The target is phosphoglycolate phosphatase from Rhizobiaceae.

Target sequence: MKYESIIYDFDGVILDTVAKKINAFLDVYRTEDQSKINEVRAYAEANGGMSRYEKFKYFESVIFKRSLSATRLDQLCSDYRASVEIGVASARFIEGALNAITTLQGSVAQHVVSAAPEDELEVALIDRGIKGCFKSIAGAPKSKLSEFRRILREDGIEPQRVLAIGDSLAEYNAALELGIPFLAIVAVDVSDRFPSSVRKEPDLRSLISHVRGTENDLCY

Starting minibinder: DEDEIERLMDEAVDESNGSRDAFNYIRLLIEEKFNLTAEEFDEYYERRKAKFEERAARRRRRRRRR

Modelled complex:
């Protein structure tokens, strides 16, 4: 095994939910001016990996130039959840994700760290029948960096033997700080925001061979 | 300062009124204001949570006397 532990992001890595969650932000603001909705779209597209709390804070204060109370944030999150619920329930696995997670079970310690609220993450993993494949599950408000550090400590594994998988710079920056190898998921029609030195794949179809260190064997 | 962080945590618990999302948002604001890591926030929160639990236990004992 080239890697002994894997840390997965959820949205855009395990489930194909990024576009659905971006559309949910637009739906929350559907009665606003279209020019402001376009700004919401642009920010949400550029800032994958940020929590909904950070995004709503930016939308309200910077785009709409209004204060954001905890009561209003709670209402925005309620509207957001109503909008995403059907889309998340119907989302497909990212290609190769289900096969990799289930095949690697028992041979690699597997973790999920997501910007989604932890209870929503747990429900989604239970509904898809894969929660049992993971040694740990962490979501908001826990940060990527603190959870990556916890995983290194608890698994007792050198950073170079851990693979972090994500589709945003938030995961990459956390992995980089800790010396954790990173696999970027860049879907075919998504802008590549990662440095040229970062390993990139459109999905998880090559993950098993990459983790096992056998990907060159497949060429033959 | 530590006293201000603890006071804002008490207010966060009260203002959130049991809402996960409201609390997580107020936590975000506290972390930004004081430049706290998530680990530092958790240390303050666990310390303060023990004090909340002590206060709740005292309130339950007072109610039972009535």
């Amino acid at each position: 095994m080239k890697y002994e532990s894997i840390i997965y992001d959820f949205d855009g890595v395990i489930l194909d939910t990024v576009a659905k969650k971006i559309n949910a932000f637009l739906d929350v603001y559907r009665t606003e001016d279209q020019s402001k909705i376009n700004e919401v779209r642009a920010y949400a597209e550029a800032n994958g990996g940020m929590s909904r709390y950070e995004k709503f804070k930016y939308f309200e204060s910077v785009i709409f130039k209004r204060s954001l109370s905890a009561t209003r944030l709670d209402q925005l999150c309620s509207d957001y959840r109503a909008s995403v619920e059907i889309g998340v329930a119907s989302a497909r696995f990212i290609e190769g994700a289900l096969n990799a997670i289930t095949t690697l079970q028992g041979s690699v310690a597997q973790h999920v760290v997501s910007a989604a609220p932890e209870d929503e993450l747990e429900v989604a993993l239970i509904d898809r029948g894969i929660k049992g494949c993971f040694k740990s599950i962490a979501g908001a408000p826990k940060s990527k960096l603190s959870e990556f550090r916890r995983i290194l400590r608890e698994d007792g594994i050198e950073p170079q033997r851990v693979l972090a998988i994500g589709d945003s710079l938030a995961e990459y920056n956390a992995a980089l700080e800790l010396g954790i190898p990173f696999l970027a998921i860049v879907a075919v029609d998504v802008s590549d925001r990662f440095p040229s030195s970062v390993r990139k794949e459109p999905d998880l179809r090559s993950l098993i061979s990459h983790v096992r260190g056998t990907e060159n064997d497949l060429c033959y | 300062d530590e006293d201000e962080i603890e006071r804002l945590m008490d207010e966060a618990v009260d203002e959130s009124n049991g809402s996960r999302d409201a609390f997580n948002y107020i936590r975000l604001l506290i972390e930004e204001k004081f430049n706290l890591t998530a680990e530092e926030f958790d240390e303050y929160y666990e310390r303060r949570k023990a004090k909340f639990e002590e206060r709740a236990a005292r309130r339950r004992r007072r109610r039972r006397r009535r």

All structures and outcomes here are computed predictions, and none has been tested by experiment.

Q: The starting design is the first baseline, and its Glu39 only grazes target Arg149. What does Glu39→Asp do?

A: Computed binding goes down, so the baseline stays. Asp39 hydrogen-bonds to target Ser143 and touches target Leu145, but binder Tyr25 and Leu29 lose contact with target Lys57, which may outweigh the gain.

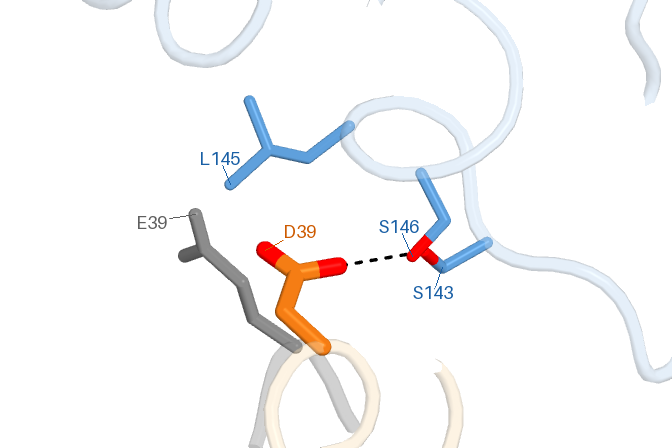
Glu39→Asp near target Ser143, Leu145 and Ser146, with the old side chain gray, the new one orange and target residues blue. In every panel, a dashed line is a polar contact in that particular model; the description keeps to bonds found in a majority of the models.

Q: Binder Asp42, Arg59 and Arg66 have no lasting contact with the target. What follows from Asp42→Ala, Arg59→Val and Arg66→Gln?

A: The variant is far inferior by the score and is dropped. It cannot be placed reliably on the target, and the old contacts do not explain why.

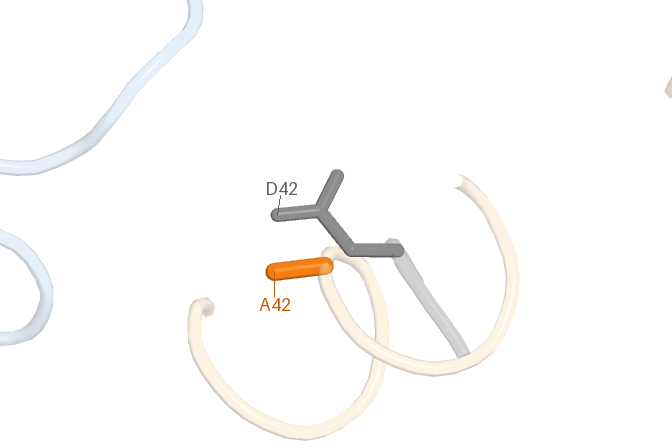
Asp42→Ala, with no target residue near enough to draw.

Q: In the binder's second helix, Tyr25 lies against target Lys57, Leu68 and Leu73 and hydrogen-bonds to the Leu68 backbone. How does Tyr25→Arg fare?

A: Computed binding goes down sharply, leaving no dependable binding mode, and the baseline holds. A positive charge beside target Lys57 and two leucines may be the trouble.

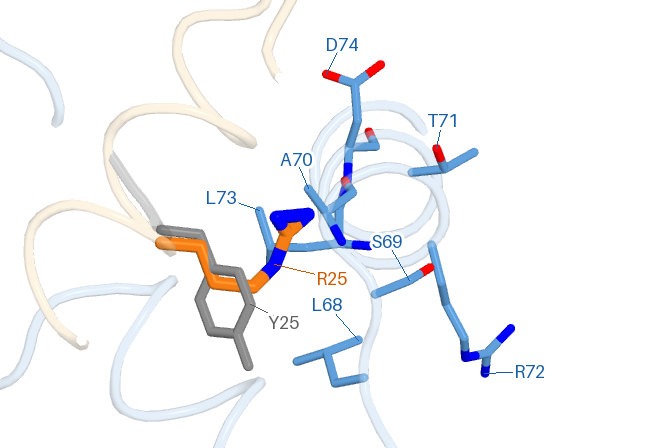
Tyr25→Arg overlaid on the baseline pose, near target Leu68, Ala70, Leu73 and Asp74.

Q: On the same helix, Asp21 hydrogen-bonds to target Tyr53, touches target Cys77 and forms a salt bridge with target Arg81. What about Asp21→Tyr?

A: By the score it is much inferior, and it is discarded. Its placement is uncertain, but a large neutral ring probably cannot replace a small carboxylate that serves two polar partners.

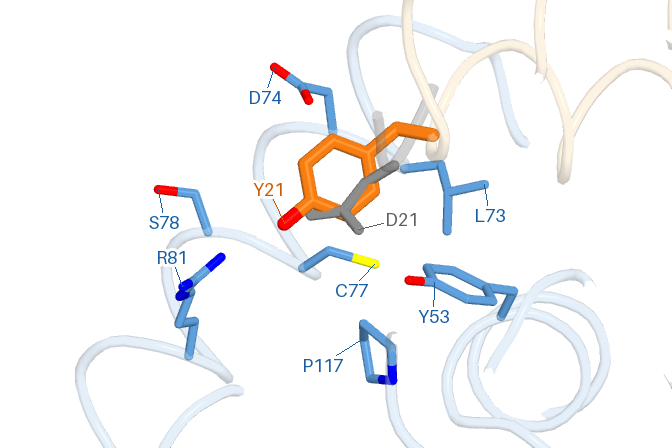
Asp21→Tyr among target Tyr53, Cys77 and Arg81.

Q: Binder Leu29 rests against target Lys57. What happens with Leu29→Tyr?

A: Computed binding goes down steeply, so leucine stays. No trustworthy complex emerges; the longer, rigid ring may not fit beside the lysine.

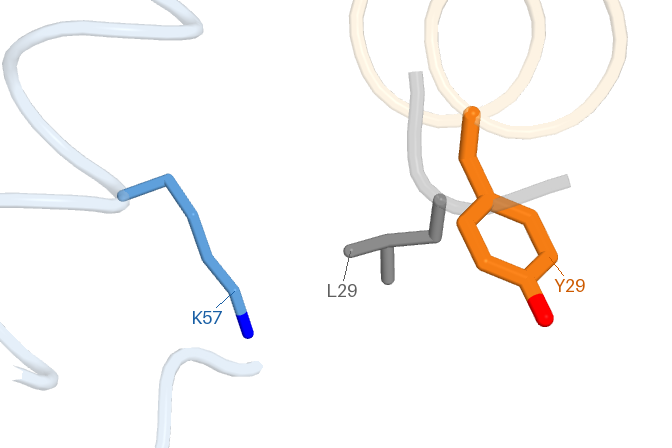
Leu29→Tyr beside target Lys57.

Q: A turn further along, binder Glu32 touches target Lys57 and forms a salt bridge with it. What does Glu32→Tyr bring?

A: A design far inferior by the score, with no settled position on the target, and it is set aside. Added aromatic bulk, perhaps along with the lost charge, could be responsible.

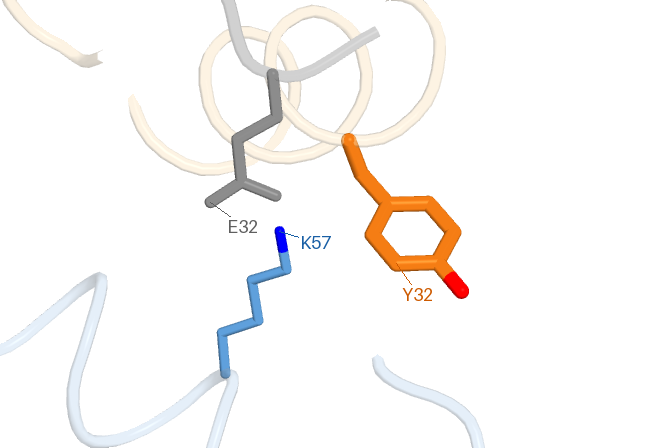
Glu32→Tyr beside target Lys57.

Q: Binder Arg20 touches target Pro117 and forms salt bridges with target Asp119 and Glu120, while sitting near the target's positive Arg52 and Arg81. Binder Glu39 grazes target Arg149, and binder Arg64 has no regular partner. How do Arg20→Leu, Glu39→Asp and Arg64→Ala fare together?

A: Computed binding goes up, and all three enter the baseline. Leu20 rests on target Asp119, while Asp39 and Ala64 make no lasting contact. Binder Ser19, Ala22 and Tyr25 gain packing against target Asp74, Ala70 and Tyr53 respectively, though Tyr25 loses its hydrogen bond. Relief of charge repulsion at position 20 is plausible, but this round cannot credit any one mutation.

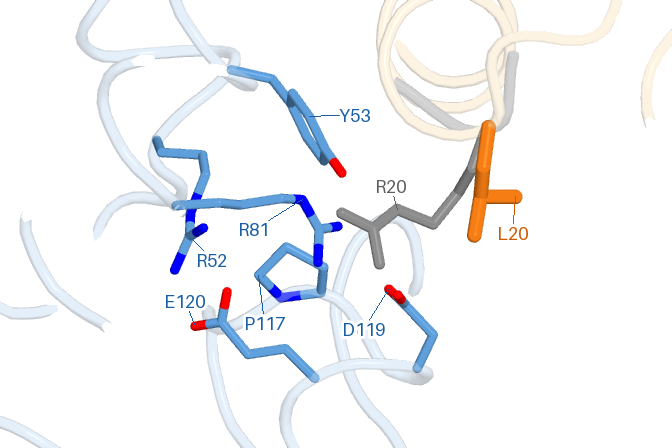
Arg20→Leu near target Arg52, Arg81, Asp119 and Glu120.

Q: Binder Asp21 still holds target Tyr53 and Arg81, Leu29 meets target Lys57, and Arg59 now pairs with target Asp74. What comes of Asp21→Tyr, Leu29→Asp and Arg59→Tyr?

A: The trio is far inferior by the score and is not kept. No reliable pose is found. Two salt-bridging residues are gone, and Asp21→Tyr, already harmful alone, may be explanation enough.

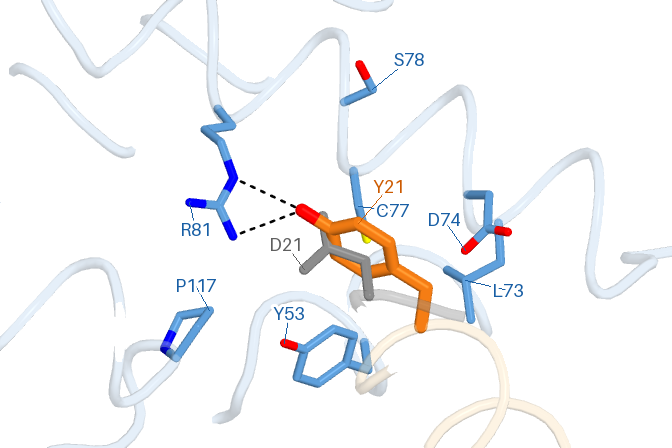
Asp21→Tyr near target Tyr53, Asp74, Cys77 and Arg81.

Q: Ile26, in the binder's second helix, just brushes target Ala70. What is the effect of Ile26→Leu?

A: The variant is superior by the score and becomes the baseline. Leu26 brushes the same alanine, so the contacts offer no explanation.

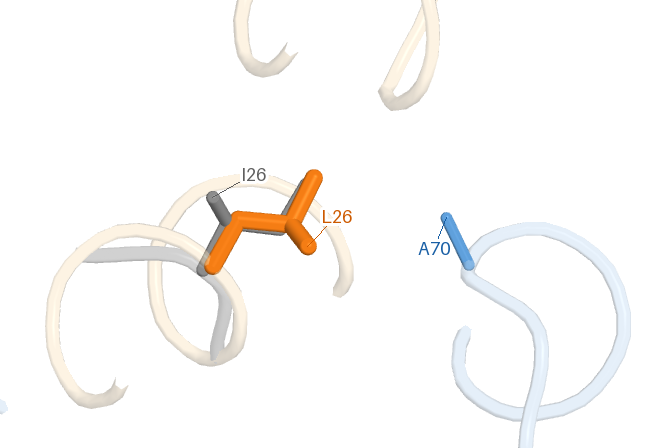
Ile26→Leu beside target Ala70.

Q: Binder Asp21 engages target Tyr53, Cys77 and Arg81, Ala22 sits on target Ala70, and Glu31 skims target Pro141. What do Asp21→Glu, Ala22→Arg and Glu31→Met do?

A: Computed binding goes down a long way, and the baseline stands. The complex is too uncertain to read, but longer side chains at 21 and 22 may crowd a close fit.

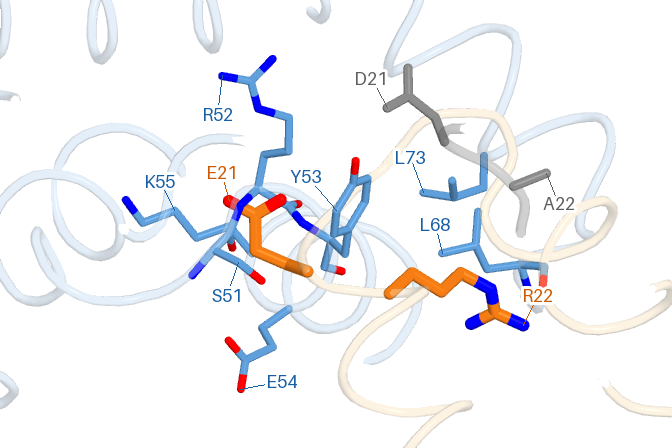
Asp21→Glu and Ala22→Arg overlaid on the baseline pose, near target Arg52, Tyr53, Glu54 and Leu73.

Q: Binder Tyr25 lies against target Tyr53, Lys57, Leu68 and Leu73, while binder Leu26 and Glu31 lightly touch target Ala70 and Pro141. What about Tyr25→Ile, Leu26→Tyr and Glu31→Asp?

A: This set is inferior by the score and is dropped. The binder shifts: Ile25 meets target Ala70, Leu73 and Asp74, and the other two new residues find no steady partner. Despite fresh contacts elsewhere, binder Ser19 loses its hydrogen bond to target Asp74 and binder Ala22 leaves target Ala70, which may explain the decline.

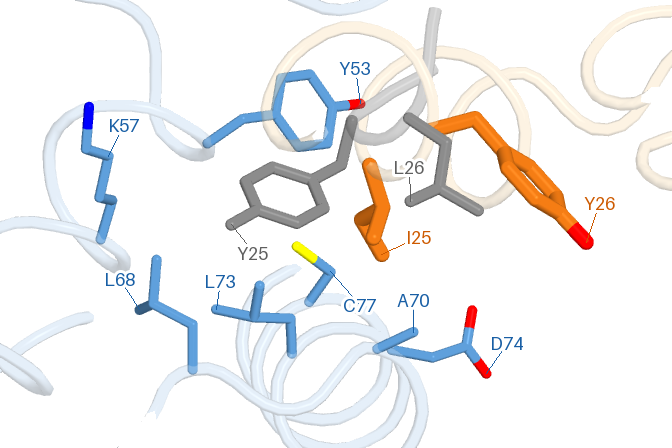
Tyr25→Ile and Leu26→Tyr near target Tyr53, Ala70, Leu73 and Asp74.

Q: Binder Glu31 scarcely reaches target Pro141. How does Glu31→Tyr compare?

A: Computed binding goes up, and the mutation is carried forward. Tyr31 makes no steady contact in this model, so the benefit may be indirect. Binder Leu28 trades target Tyr53 for Glu54, and binder Glu32 regains a salt bridge with target Lys57.

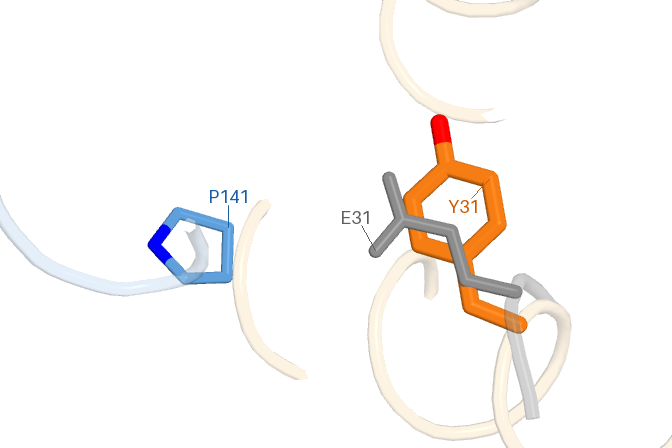
Glu31→Tyr near target Pro141.

Q: Ala57, in the binder's third helix, has no regular target partner. What does Ala57→Leu do?

A: Computed binding is about level, and the baseline keeps alanine. Leucine finds no partner either, which probably explains the indifference.

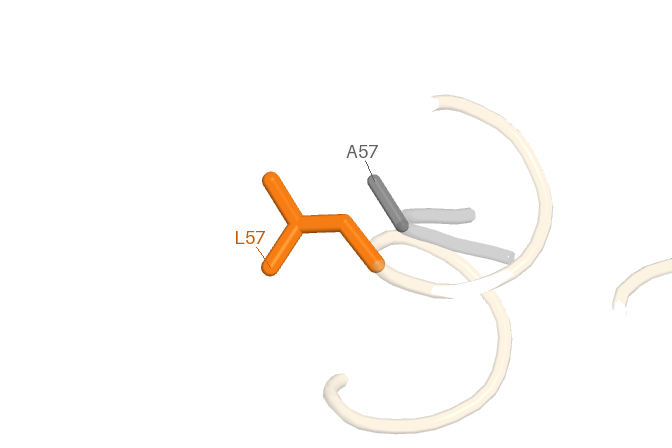
Ala57→Leu, with no target residue close enough to show.

Q: Binder Ala22 sits on target Ala70, Asn24 hydrogen-bonds to target Tyr53 and touches target Pro141, and Ala38 grazes target Ser146. What follows from Ala22→His, Asn24→Leu and Ala38→Tyr?

A: Far inferior by the score, this variant is rejected. It has no credible pose. Leucine cannot make asparagine's side-chain hydrogen bond, and rings replacing alanines may clash, but these causes cannot be separated.

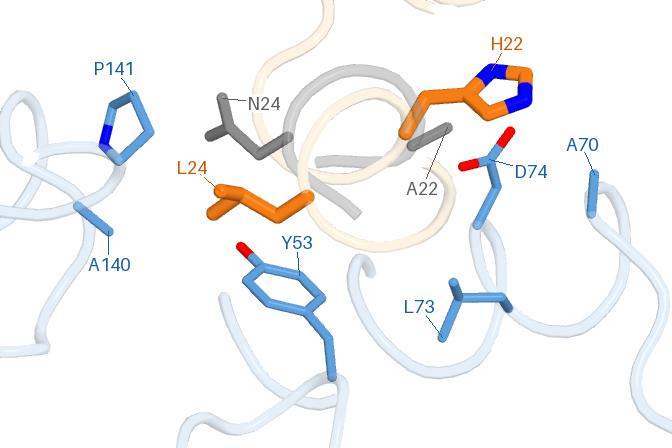
Asn24→Leu and Ala22→His near target Tyr53, Ala70 and Pro141.

Q: Phe41, in the binder's third helix, leans on target Pro141 and Lys142. What happens with Phe41→Tyr?

A: Computed binding goes up, giving a new baseline. Tyr41 lies against target Lys142 and Ser146 and hydrogen-bonds to target Glu147 and the backbone of target Ser143. The added hydroxyl likely suits this polar patch. The gain comes even though binder Glu32 loses its salt bridge.

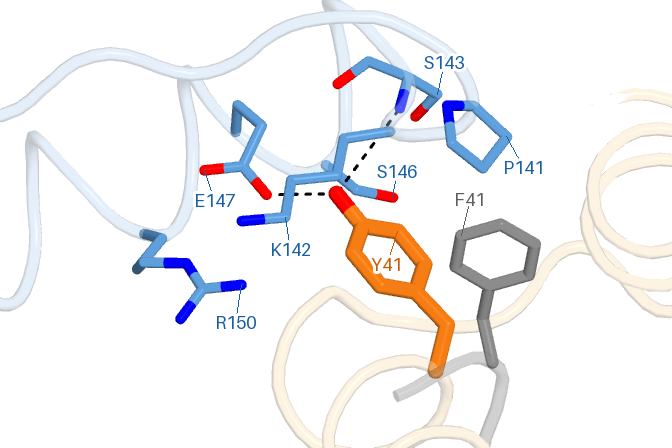
Phe41→Tyr among target Lys142, Ser143, Ser146 and Glu147.

Q: Binder Tyr25 still covers target Tyr53, Lys57, Leu68 and Leu73. What does Tyr25→Gly do?

A: By the score the two are roughly equal, so tyrosine stays. Gly25 only skims target Tyr53 and Leu73. The ring seems to add little net benefit in this baseline, suggesting that arginine's earlier harm came from what it introduced.

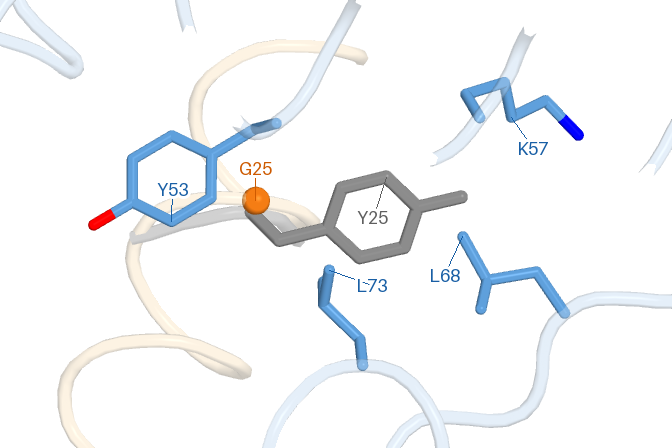
Tyr25→Gly near target Tyr53, Lys57, Leu68 and Leu73.

Q: Binder Glu15 grazes target Ala70, loop residue Ser19 hydrogen-bonds to target Asp74, and Arg27 rests on target Pro141. How do Glu15→Ala, Ser19→Tyr and Arg27→Tyr fare?

A: Computed binding goes down heavily, and none is kept. No clear binding mode remains. Replacing the compact serine with a ring is one possible cause, untested alone.

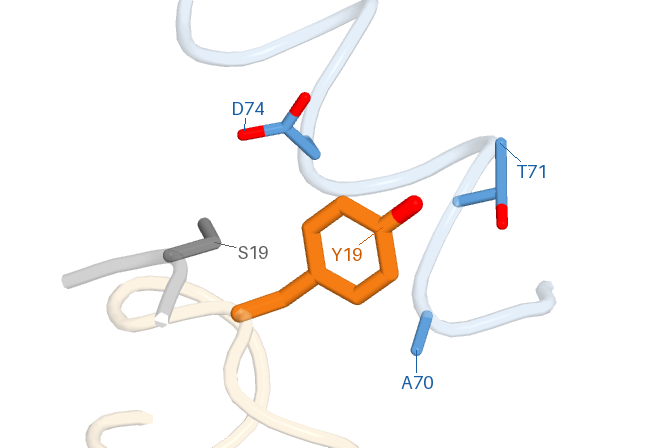
Ser19→Tyr near target Ala70, Thr71 and Asp74.

Q: Binder Asp39 now forms a salt bridge with target Arg153. What comes of Asp39→Tyr?

A: It is inferior by the score, and aspartate stays. Tyr39 lies against target Arg150 and Arg153 and hydrogen-bonds to target Glu154. These contacts apparently do not repay the loss of the salt bridge and of binder Tyr41's hydrogen bond to target Glu147.

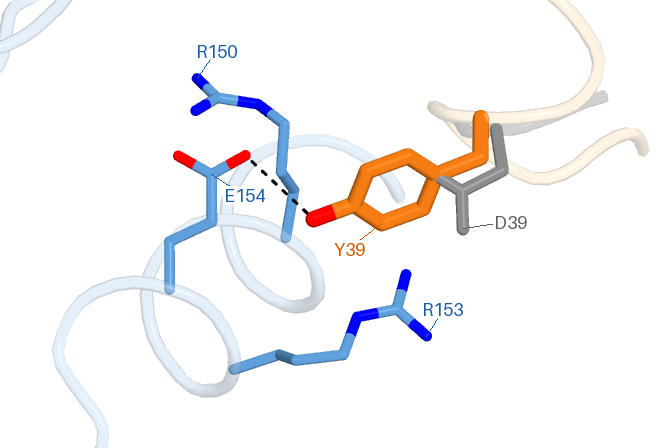
Asp39→Tyr beside target Arg150, Arg153 and Glu154.

The best design carries Arg20→Leu, Ile26→Leu, Glu31→Tyr, Glu39→Asp, Phe41→Tyr and Arg64→Ala. It is far superior to the start by the score, and its interface is predicted with confidence.

Final sequence: DEDEIERLMDEAVDESNGSLDAFNYLRLLIYEKFNLTADEYDEYYERRKAKFEERAARRRRRRARR

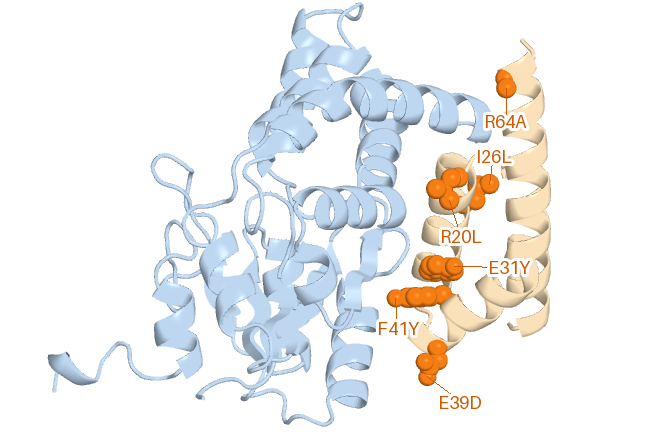
The whole final complex, with the target pale blue, the binder pale orange and side chains that differ from the start as orange spheres.

The predictions favor a binder whose second helix and preceding loop present compact polar side chains: Asp21 for target Tyr53 and Arg81, Asn24 for target Tyr53, and Ser19 for target Asp74, with a small Ala22 against target Ala70. Of these, only Asp21 is tested alone. They also favor Leu26 and Tyr31 on the binder, for unclear reasons, and possibly a neutral Leu20 near the target's arginines.

On the binder's third helix, the predictions favor Tyr41, a ring that can hydrogen-bond near target Ser143 and Glu147. Binder Asp39, Asp42 and Arg59 add modelled salt bridges to target Arg153, Arg150 and Asp74 respectively, although aspartate at 39 is no improvement on glutamate when first tried alone.

The predictions disfavor tyrosine at binder positions 21, 29, 32 and 39, and arginine at 25, even though glycine is tolerated there. Around target Lys57 in particular, they argue against adding aromatic bulk or positive charge.